# Designing a nanobody against a helical face of sigma-70

The target is RNA polymerase subunit sigma-70 from Phaeodactylibacter, possibly just one domain of it, and the site poses a problem of mixed chemistry. Aromatic and aliphatic side chains share its helices with carboxylates and arginines, so a binder has to cover greasy surface without burying charges that have no partner.

Target sequence: MPNKAKHPAPDFETVLQQHRGIIFKVARLYTRNEADFEDLVQDISIQIWQSLGNYKPAYALSTWLYRIALNVSIDRLRREERRQRHQEVFEALPHTGQPGQPSGRSEQLYRWVQALPPLERALMLLYLEDYPHGEIGEMLGISKSNVGTKISRLKQRLKKELK

Starting nanobody (VHH): QVQLVESGGGLVQAEGSLRLSCLVSGDIFPLSSLGWYRQAPGKQREFVARILPFDEISYADSVRGRFTISKDNSKKTLYLQMGSLQPEDTAVYYCRLKFRRSYWGQGTQVTVSS

Backbone model:
């Protein structure tokens, strides 16, 4: 059970609620159905709750949330790929496969990113959110130089494959 | 141990309203997903409404604008306010709590006559 007695100041909860879209954005990027999405949102939320004492005001809240959400999501996806998931979920709902919903460039870009390996999804997402390469490297545990090389290659692929 | 008990179902005329309640025994975790599902005769159980962690609410398209999901943590109760009811809303309505696995109530029958 989460610790209800340890609670950040009311302003922090309000700011967290205002940025909750980061959690859902990342969870959508790393799942393919509503049941997995709900599970991943819960896993991310548990990690955020357990990490509340580690949040420092010197960090942008969005950076802290992306770090947690991406690391949980990448770890979960890698574990699932090793285990060959075939769980049927009773409450599963259609979501990403919304048939007949090809859409503008935003939906095409989202699907393109979703097809990337787990680390590359995070790189593209953070790049598209205008994070500097150094910060991306710190968030993902790779060098700034490595981030730059990988993003350059991904951008080149994107130009070829999406337009 | 988590148990869920629905109440508030019944027979109502079209365009009428009902409020369903779901009492949760045990703790409602702030990290739980809470929701309502329904099952009409001969059909699979379908999603109606859900409150995710951080109070993100979603509705099935068929009920959006007519139904309102809410909760009261002090009473450990989940609600579904149903308005503008139509015969196609006739179903057994189930309360669900998800924390790692799903916990379901016994269901409450809602019947909407024309």
């Amino acid at each position: 059970m989460p610790n209800k007695a340890k609670h950040p100041a009311p302003d922090f909860e309000t700011v967290l609620q205002q940025h909750r879209g980061i959690i859902f954005k990342v969870a959508r990027l790393y799942t393919r159905n509503e049941a997995d999405f709900e599970d991943l949102v819960q896993d991310i939320s548990i990690q955020i709750w357990q990490s509340l004492g580690n949040y420092k005001p010197a960090y942008a809240l969005s950076t802290w949330l992306y770090r947690i959400a991406l690391n949980v999501s990448i770890d979960r996806l890698r574990r699932e790929e090793r285990r060959q998931r075939h769980q049927e979920v009773f409450e599963a709902l259609p979501h990403t496969g919304q048939p007949g919903q090809p859409s503008g460039r935003s939906e095409q870009l989202y699907r393109w990113v979703q097809a990337l390996p787990p680390l590359e999804r995070a790189l593209m997402l953070l790049y598209l959110e205008d994070y500097p390469h150094g910060e991306i490297g710190e968030m993902l545990g790779i060098s700034k130089s490595n981030v730059g090389t990988k993003i350059s290659r991904l951008k080149q692929r994107l130009k070829k494959e999406l337009k | 141990q988590v148990q869920l008990v629905e109440s508030g179902g019944g027979l109502v005329q079209a365009e009428g309203s009902l409020r369903l309640s779901c009492l949760v025994s045990g703790d409602i975790f702030p990290l739980s997903s809470l929701g309502w599902y329904r099952q009409a005769p001969g059909k699979q159980r379908e999603f109606v409404a859900r409150i995710l962690p951080f109070d993100e609410i979603s509705y099935a398209d068929s009920v959006r604008g007519r139904f309102t999901i809410s909760k009261d943590n002090s009473k450990k109760t989940l609600y579904l306010q149903m308005g503008s009811l139509q015969p196609e809303d006739t179903a057994v309505y189930y309360c669900r709590l998800k924390f790692r696995r799903s916990y379901w109530g016994q269901g409450t029958q809602v019947t909407v006559s024309s």

Numbering runs sequentially along each chain and follows no antibody scheme. Nothing here is measured: the structures are predictions, and every binding outcome is inferred from them.

Each mutant is compared with the parent sequence, meaning the best design up to that point.

## CDR1, CDR2 and CDR3 along the Gln42 helix

The first mutant is p.Leu31Lys, in CDR1. The binder's Leu31 lies against target Ser45, Ile46 and Trp49 and makes a backbone hydrogen bond to Gln42. Predicted binding is essentially unchanged, so the leucine stays. Lys31 keeps the hydrogen bond but loses the packing, while in CDR2, Leu52 reaches target Phe37 and Asp55 forms a backbone hydrogen bond with target Arg20. Those gains may offset the loss.

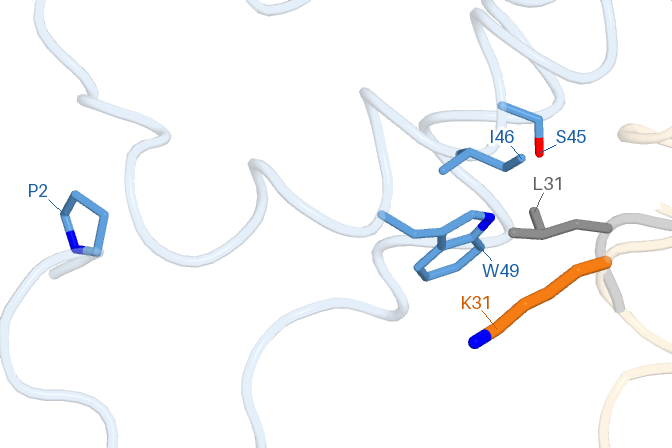
The p.Leu31Lys change near target Ser45, Ile46 and Trp49, with the old side chain in gray, the new one in orange and target residues in blue. The close-ups each come from a single predicted structure, whose polar contacts are dashed; the text counts only contacts that most of the models share.

Also in CDR1, p.Asp27Gln removes a negative charge from a residue with no persistent target contact. The predicted effect is neutral and the change is dropped. Glutamine finds no lasting partner either, which suggests that this position lies outside the working interface.

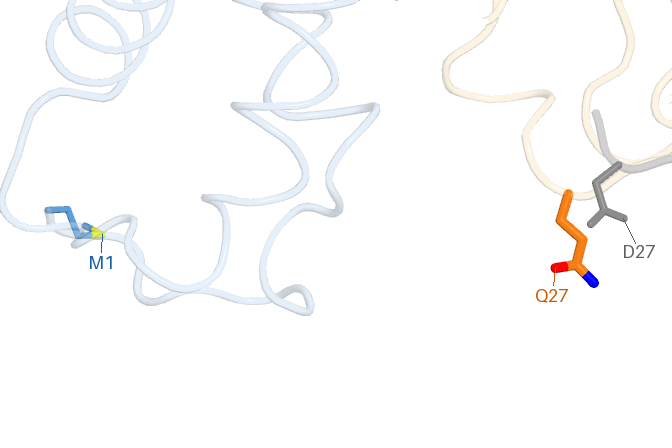
The p.Asp27Gln change, shown with target Met1.

In CDR2, p.Pro53Ile replaces a proline resting on target Val41 and Ser45. This mutant is a poorer predicted binder. Ile53 holds only Val41, and although binder Arg100 gains target Ile46, Phe54 loses Ser45 and Phe99 loses Gln42. Proline restricts the backbone, so it may set a loop shape that a branched side chain cannot reproduce.

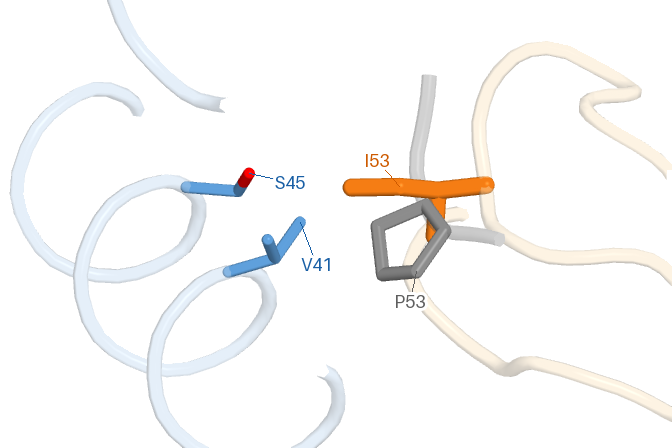
The p.Pro53Ile change beside target Val41 and Ser45.

The CDR3 change p.Phe99Gln puts an amide in place of a ring that sits on target Gln42 and Ile46. It is predicted to diminish binding sharply. The complex can no longer be modelled reliably, so there are no new contacts to read. A plausible cause is that a polar group makes poor cover for Ile46.

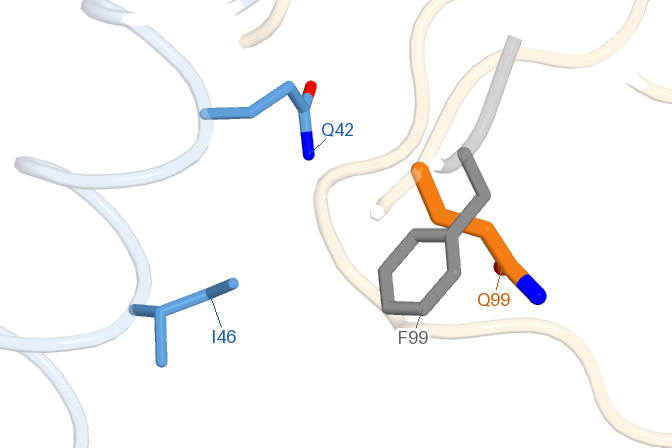
The p.Phe99Gln change with target Gln42 and Ile46.

Back in CDR2, p.Leu52Arg alters a leucine that touches target Phe24. The result is far inferior by the score, and no trustworthy binding arrangement emerges. Target Glu34 and Glu38 are nearby, but so are Phe24 and Phe37, and a bulky cation probably fits badly against those rings.

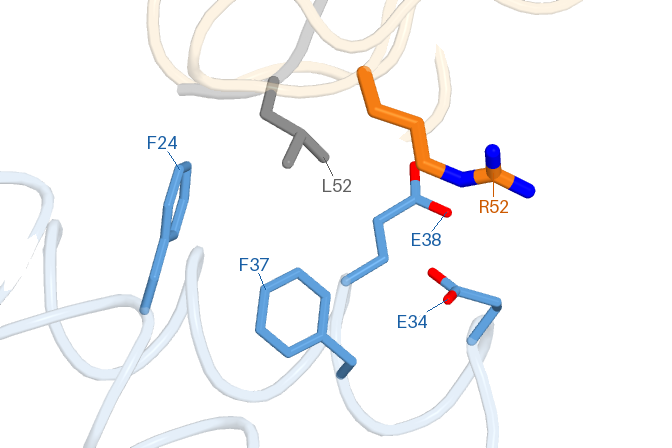
The p.Leu52Arg change among target Phe24, Glu34, Phe37 and Glu38.

With p.Leu31Ile, the residue on target Ser45, Ile46 and Trp49 is swapped for its isomer. The predicted effect is negative. Ile31 retains Trp49 and the backbone bond to Gln42, but the nanobody shifts, bringing Leu52 onto target Phe37 and Arg50 away from target Arg28. Lost packing alone cannot explain the result, because lysine loses more and is tolerated. Branching close to the backbone may be what disturbs the fit.

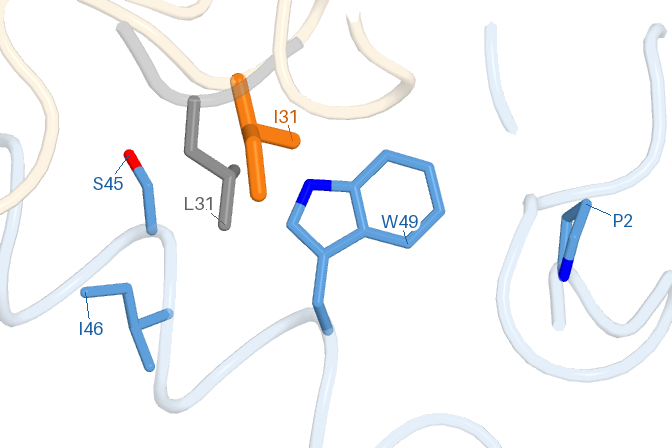
The p.Leu31Ile change near target Ser45, Ile46 and Trp49.

The mutant p.Phe99Met offers a flexible thioether where the ring meets target Gln42 and Ile46. It comes out level by the score, and Phe99 is retained. Methionine covers the same residues, and binder Leu52 picks up target Phe37. Taken with the glutamine result, this suggests that the position needs nonpolar bulk, which need not be aromatic.

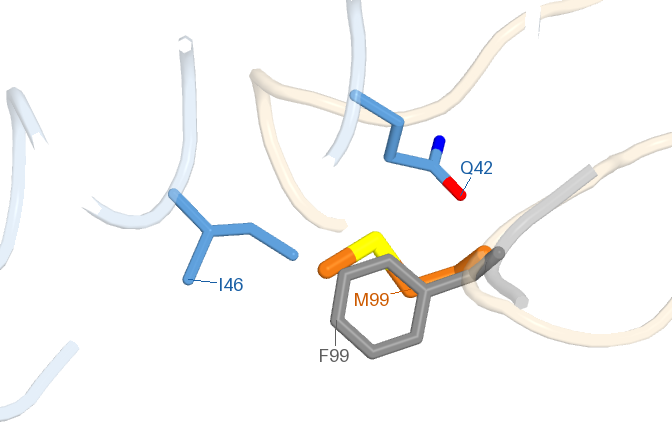
The p.Phe99Met change against target Gln42 and Ile46.

Next door, p.Arg100Tyr replaces a residue whose contact is a backbone hydrogen bond to target Gln42. Predicted binding hardly moves, leaving the parent sequence as it is. Tyr100 gives up that bond, hydrogen-bonds to target Asp43 and leans on Ile46. Binder Leu52 and Lys98 gain packing on Phe37 and Glu38, respectively, but Leu31 loses Ser45 and Ile46, and Lys98 loses its backbone bond to Gln42. It looks like an even trade.

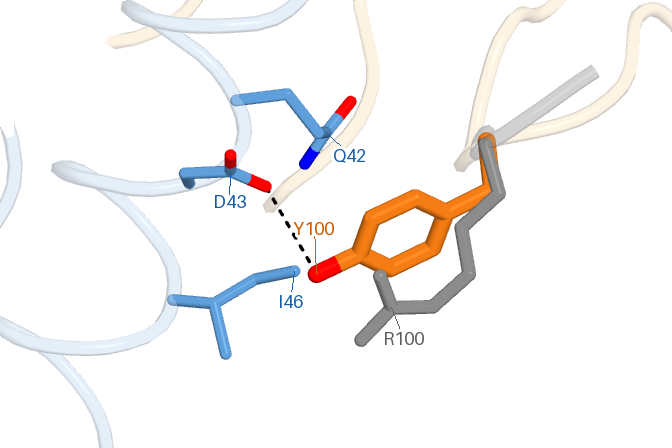
The p.Arg100Tyr change with target Gln42, Asp43 and Ile46.

## The pocket between helices and the acidic patch

The CDR2 change p.Phe54Thr shrinks a side chain that sits among target Leu16, Arg20, Ile23, Ser45 and Ile48. The mutant is inferior by the score. Thr54 touches Arg20, Ile23 and Phe24 and makes a backbone hydrogen bond to Arg20, but no longer reaches Leu16, Ser45 or Ile48. The nanobody also moves, gaining contacts with target Phe12 and Glu13 while Leu31 loses Ser45 and Pro53 loses Val41. Threonine is probably too small to span the gap between the helices.

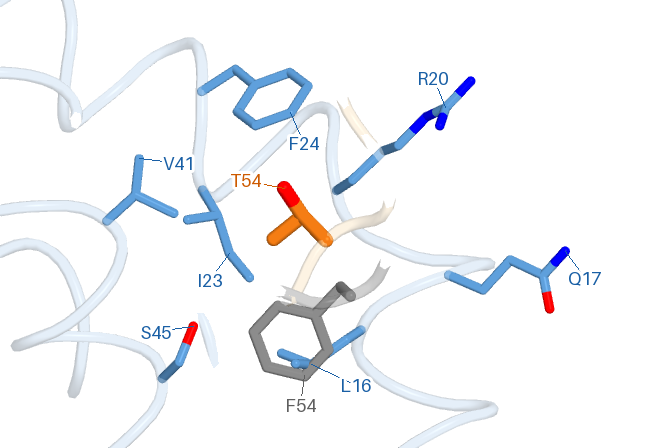
The p.Phe54Thr change among target Leu16, Arg20, Ile23, Phe24 and Ser45.

In CDR1, p.Ser32Tyr enlarges a residue that only grazes target Gln42. This is a better predicted binder and becomes the parent sequence. Tyr32 still makes scant contact, while binder Arg50 moves away from the like-charged target Arg28 and Phe99 loses Gln42. The contacts do not clearly explain the gain, though the larger side chain might support the neighboring loops.

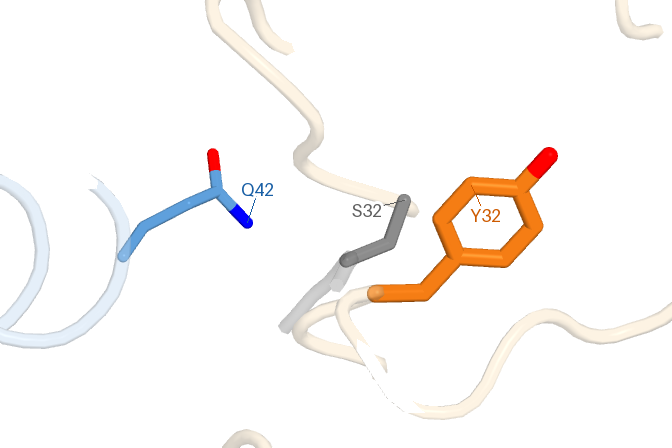
The p.Ser32Tyr change next to target Gln42.

On that background, p.Lys98Leu removes a CDR3 charge. Lys98 forms a salt bridge with target Asp39, lies along Glu38 and Asp39, and makes a backbone hydrogen bond to Gln42. The change is predicted to diminish binding. Leucine keeps the Glu38 packing and the backbone bond, but loses Asp39 altogether. Among other adjustments, binder Arg50 approaches target Arg28 again and Arg100 loses its bond to Gln42. The missing salt bridge is the likeliest cause, since leucine offers a carboxylate no compensating charge.

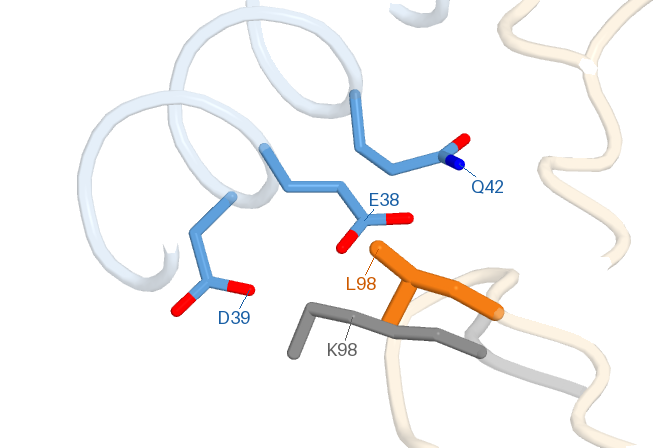
The p.Lys98Leu change beside target Glu38, Asp39 and Gln42.

The mutant p.Tyr32Lys puts a charge where tyrosine brushes target Gln42. Here the predicted effect is negative, and Tyr32 stays. Lysine is just as remote from the target. Binder Phe99 regains Gln42, but Arg50 loses its packing on target Glu38 and again sits near Arg28. The effect appears indirect, perhaps reflecting a different seating of the loops.

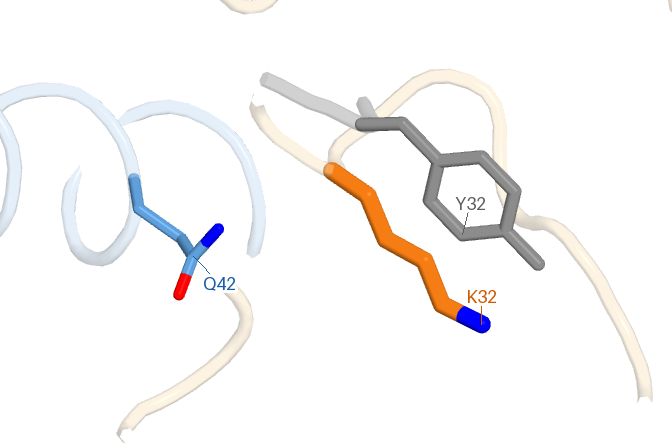
The p.Tyr32Lys change, shown with target Gln42.

One residue along, p.Ser33Lys replaces a serine that nestles against target Glu38 and hydrogen-bonds to it. This is a much poorer predicted binder, with no dependable model of the complex. Lysine facing glutamate sounds attractive, but a site that suits serine may lack room for a long chain. Binder Arg50, Arg96 and Lys98 also already crowd Glu38 with positive charge.

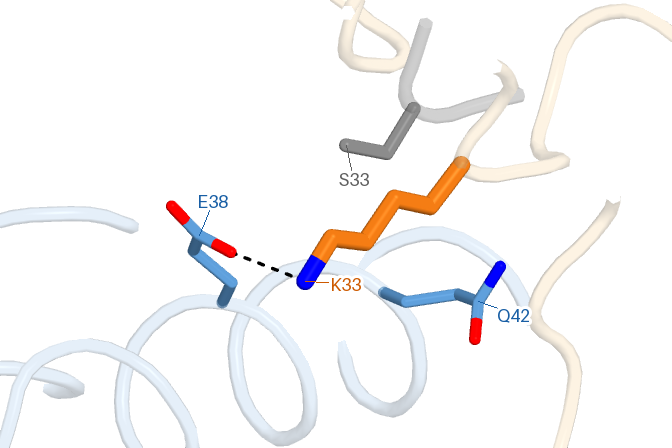
The p.Ser33Lys change with target Glu38 and Gln42.

## The aromatic flank and the CDR1 rim

In CDR2, p.Glu56Tyr replaces a glutamate that forms a salt bridge with target Arg20 and touches Phe24. It is predicted to boost binding and is carried forward alongside Tyr32. The new ring lies against target Phe24 and Phe37, and Tyr56 hydrogen-bonds to Arg28. Binder Leu52 gains Phe37 and Val41, and Phe54 gains Phe24. The enlarged nonpolar cluster apparently outweighs the loss of both the Arg20 salt bridge and the one between binder Arg50 and target Glu34.

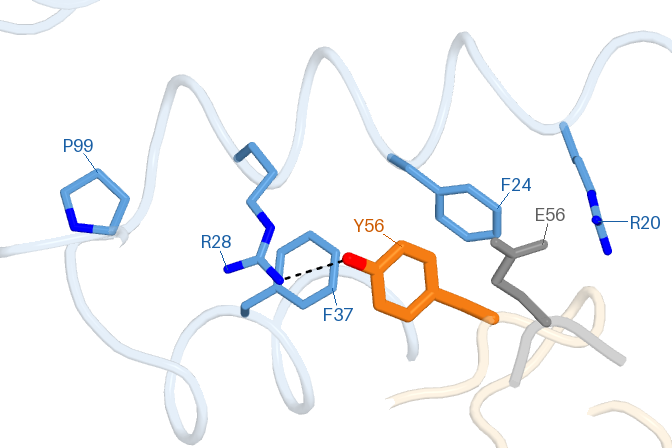
The p.Glu56Tyr change among target Arg20, Phe24, Arg28 and Phe37.

With p.Tyr32Leu, an aliphatic side chain replaces the ring at the fringe of target Gln42. The predicted effect is negligible, so tyrosine remains. Leu32 makes equally little contact, while binder Pro53 loses Val41 and Arg100 loses its backbone bond to Gln42. Across the variants here, a bulky uncharged residue seems preferred to serine or lysine, for reasons that direct contacts do not reveal.

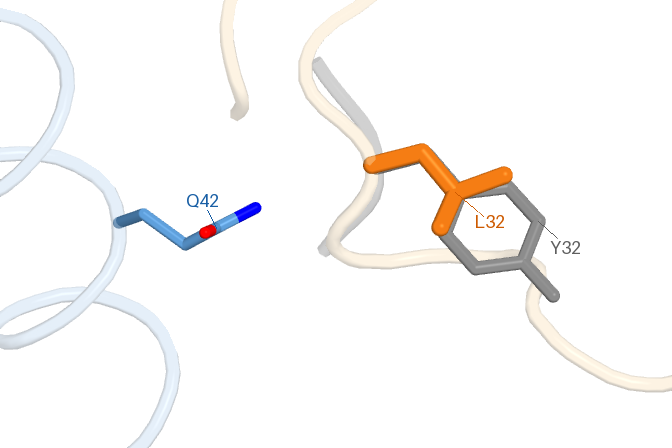
The p.Tyr32Leu change near target Gln42.

The change p.Phe54Tyr adds a hydroxyl to a ring now surrounded by target Leu16, Arg20, Ile23, Phe24, Ser45 and Ile48, with a backbone hydrogen bond to Arg20. The mutant is an equivalent predicted binder and is not adopted. Tyr54 keeps most of those neighbors, gains Val41 and hydrogen-bonds to Ser45, but loses its packing on Ser45 and Ile48. Binder Pro53 also loses Ser45, and Pro30 reaches target Glu13. Either ring seems to fill the pocket in a way that threonine cannot.

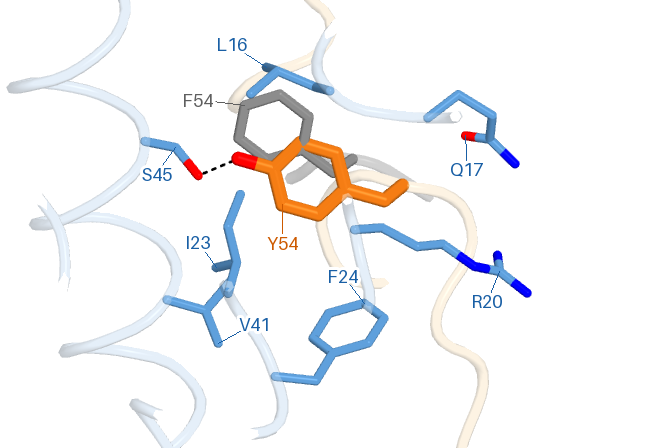
The p.Phe54Tyr change with target Leu16, Arg20, Ile23, Phe24, Val41 and Ser45.

For p.Leu52Lys, the leucine being replaced now rests on target Phe37, Glu38 and Val41. The predicted effect is strongly negative, and the complex cannot be placed with confidence. As with arginine, the likely problem is a long, charged side chain in a mostly nonpolar spot, which the neighboring Glu38 does not appear to rescue.

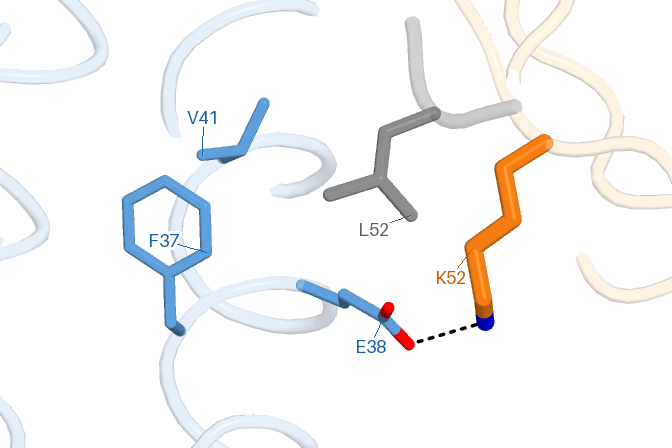
The p.Leu52Lys change beside target Phe37, Glu38 and Val41.

In CDR1, p.Pro30Ile replaces a proline that just skims target Trp49. The mutant is superior by the score and becomes the parent sequence. Ile30 also hardly reaches Trp49, so the differences lie elsewhere. Binder Arg50 regains its salt bridge with target Glu34 and loses one with Glu38, Tyr56 reaches Gln98, and Phe99 returns to Gln42. Meanwhile Pro53 loses Val41 and Arg100 loses its bond to Gln42. Removing proline may let the loop settle differently, but the contacts leave the cause open.

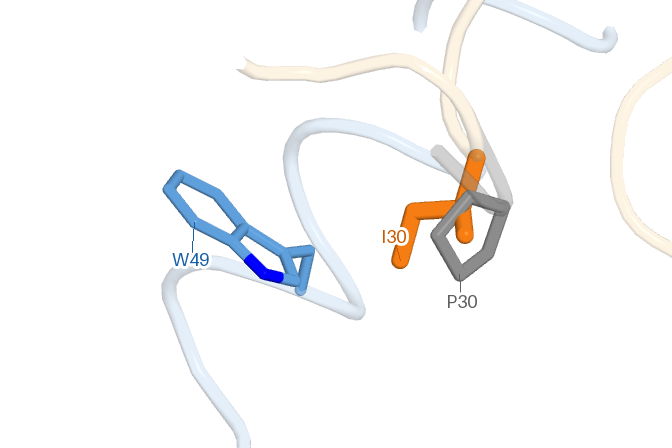
The p.Pro30Ile change near target Trp49.

## The whole interface

The best design overall is p.Pro30Ile/p.Ser32Tyr/p.Glu56Tyr. It is a far better predicted binder than the starting nanobody, and its interface is modelled with confidence.

Final sequence: QVQLVESGGGLVQAEGSLRLSCLVSGDIFILYSLGWYRQAPGKQREFVARILPFDYISYADSVRGRFTISKDNSKKTLYLQMGSLQPEDTAVYYCRLKFRRSYWGQGTQVTVSS

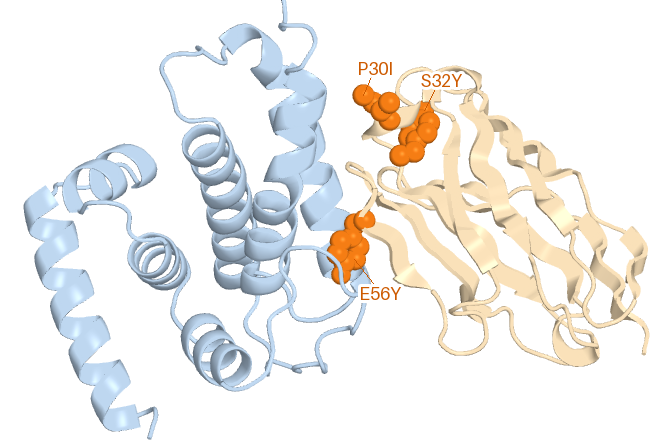
The whole final complex, with the target in pale blue, the binder in pale orange and the side chains that differ from the start as orange spheres.

The predictions favor a nonpolar CDR2 surface across the two helices. That means an aromatic ring at binder position 54 for the pocket around target Leu16 and Ile23, leucine at 52 against Phe37 and Val41, and proline at 53. Tyrosine at 56 suits the flank, covering target Phe24 and Phe37 while hydrogen-bonding to Arg28 and, in the final model, Thr96.

Around target Glu34, Glu38 and Asp39, the models favor a small Ser33 and a positive Lys98. Binder Arg50 and Arg96 also form salt bridges there, although neither is tested by a change. Target Ile46 calls for nonpolar bulk at binder position 99, either phenylalanine or methionine. Leu31 covers target Trp49, though lysine scores similarly there. At the rim, isoleucine at 30 and tyrosine or leucine at 32 are favored despite making little contact.

The changes predicted to do most harm are lysine or arginine at 52, lysine at 33 and glutamine at 99. Threonine at 54, isoleucine at 31 or 53, leucine at 98 and lysine at 32 are also disfavored. On this target, the models suggest that a nearby carboxylate is not reason enough to add a positive charge: the side chain also needs room and suitable surroundings.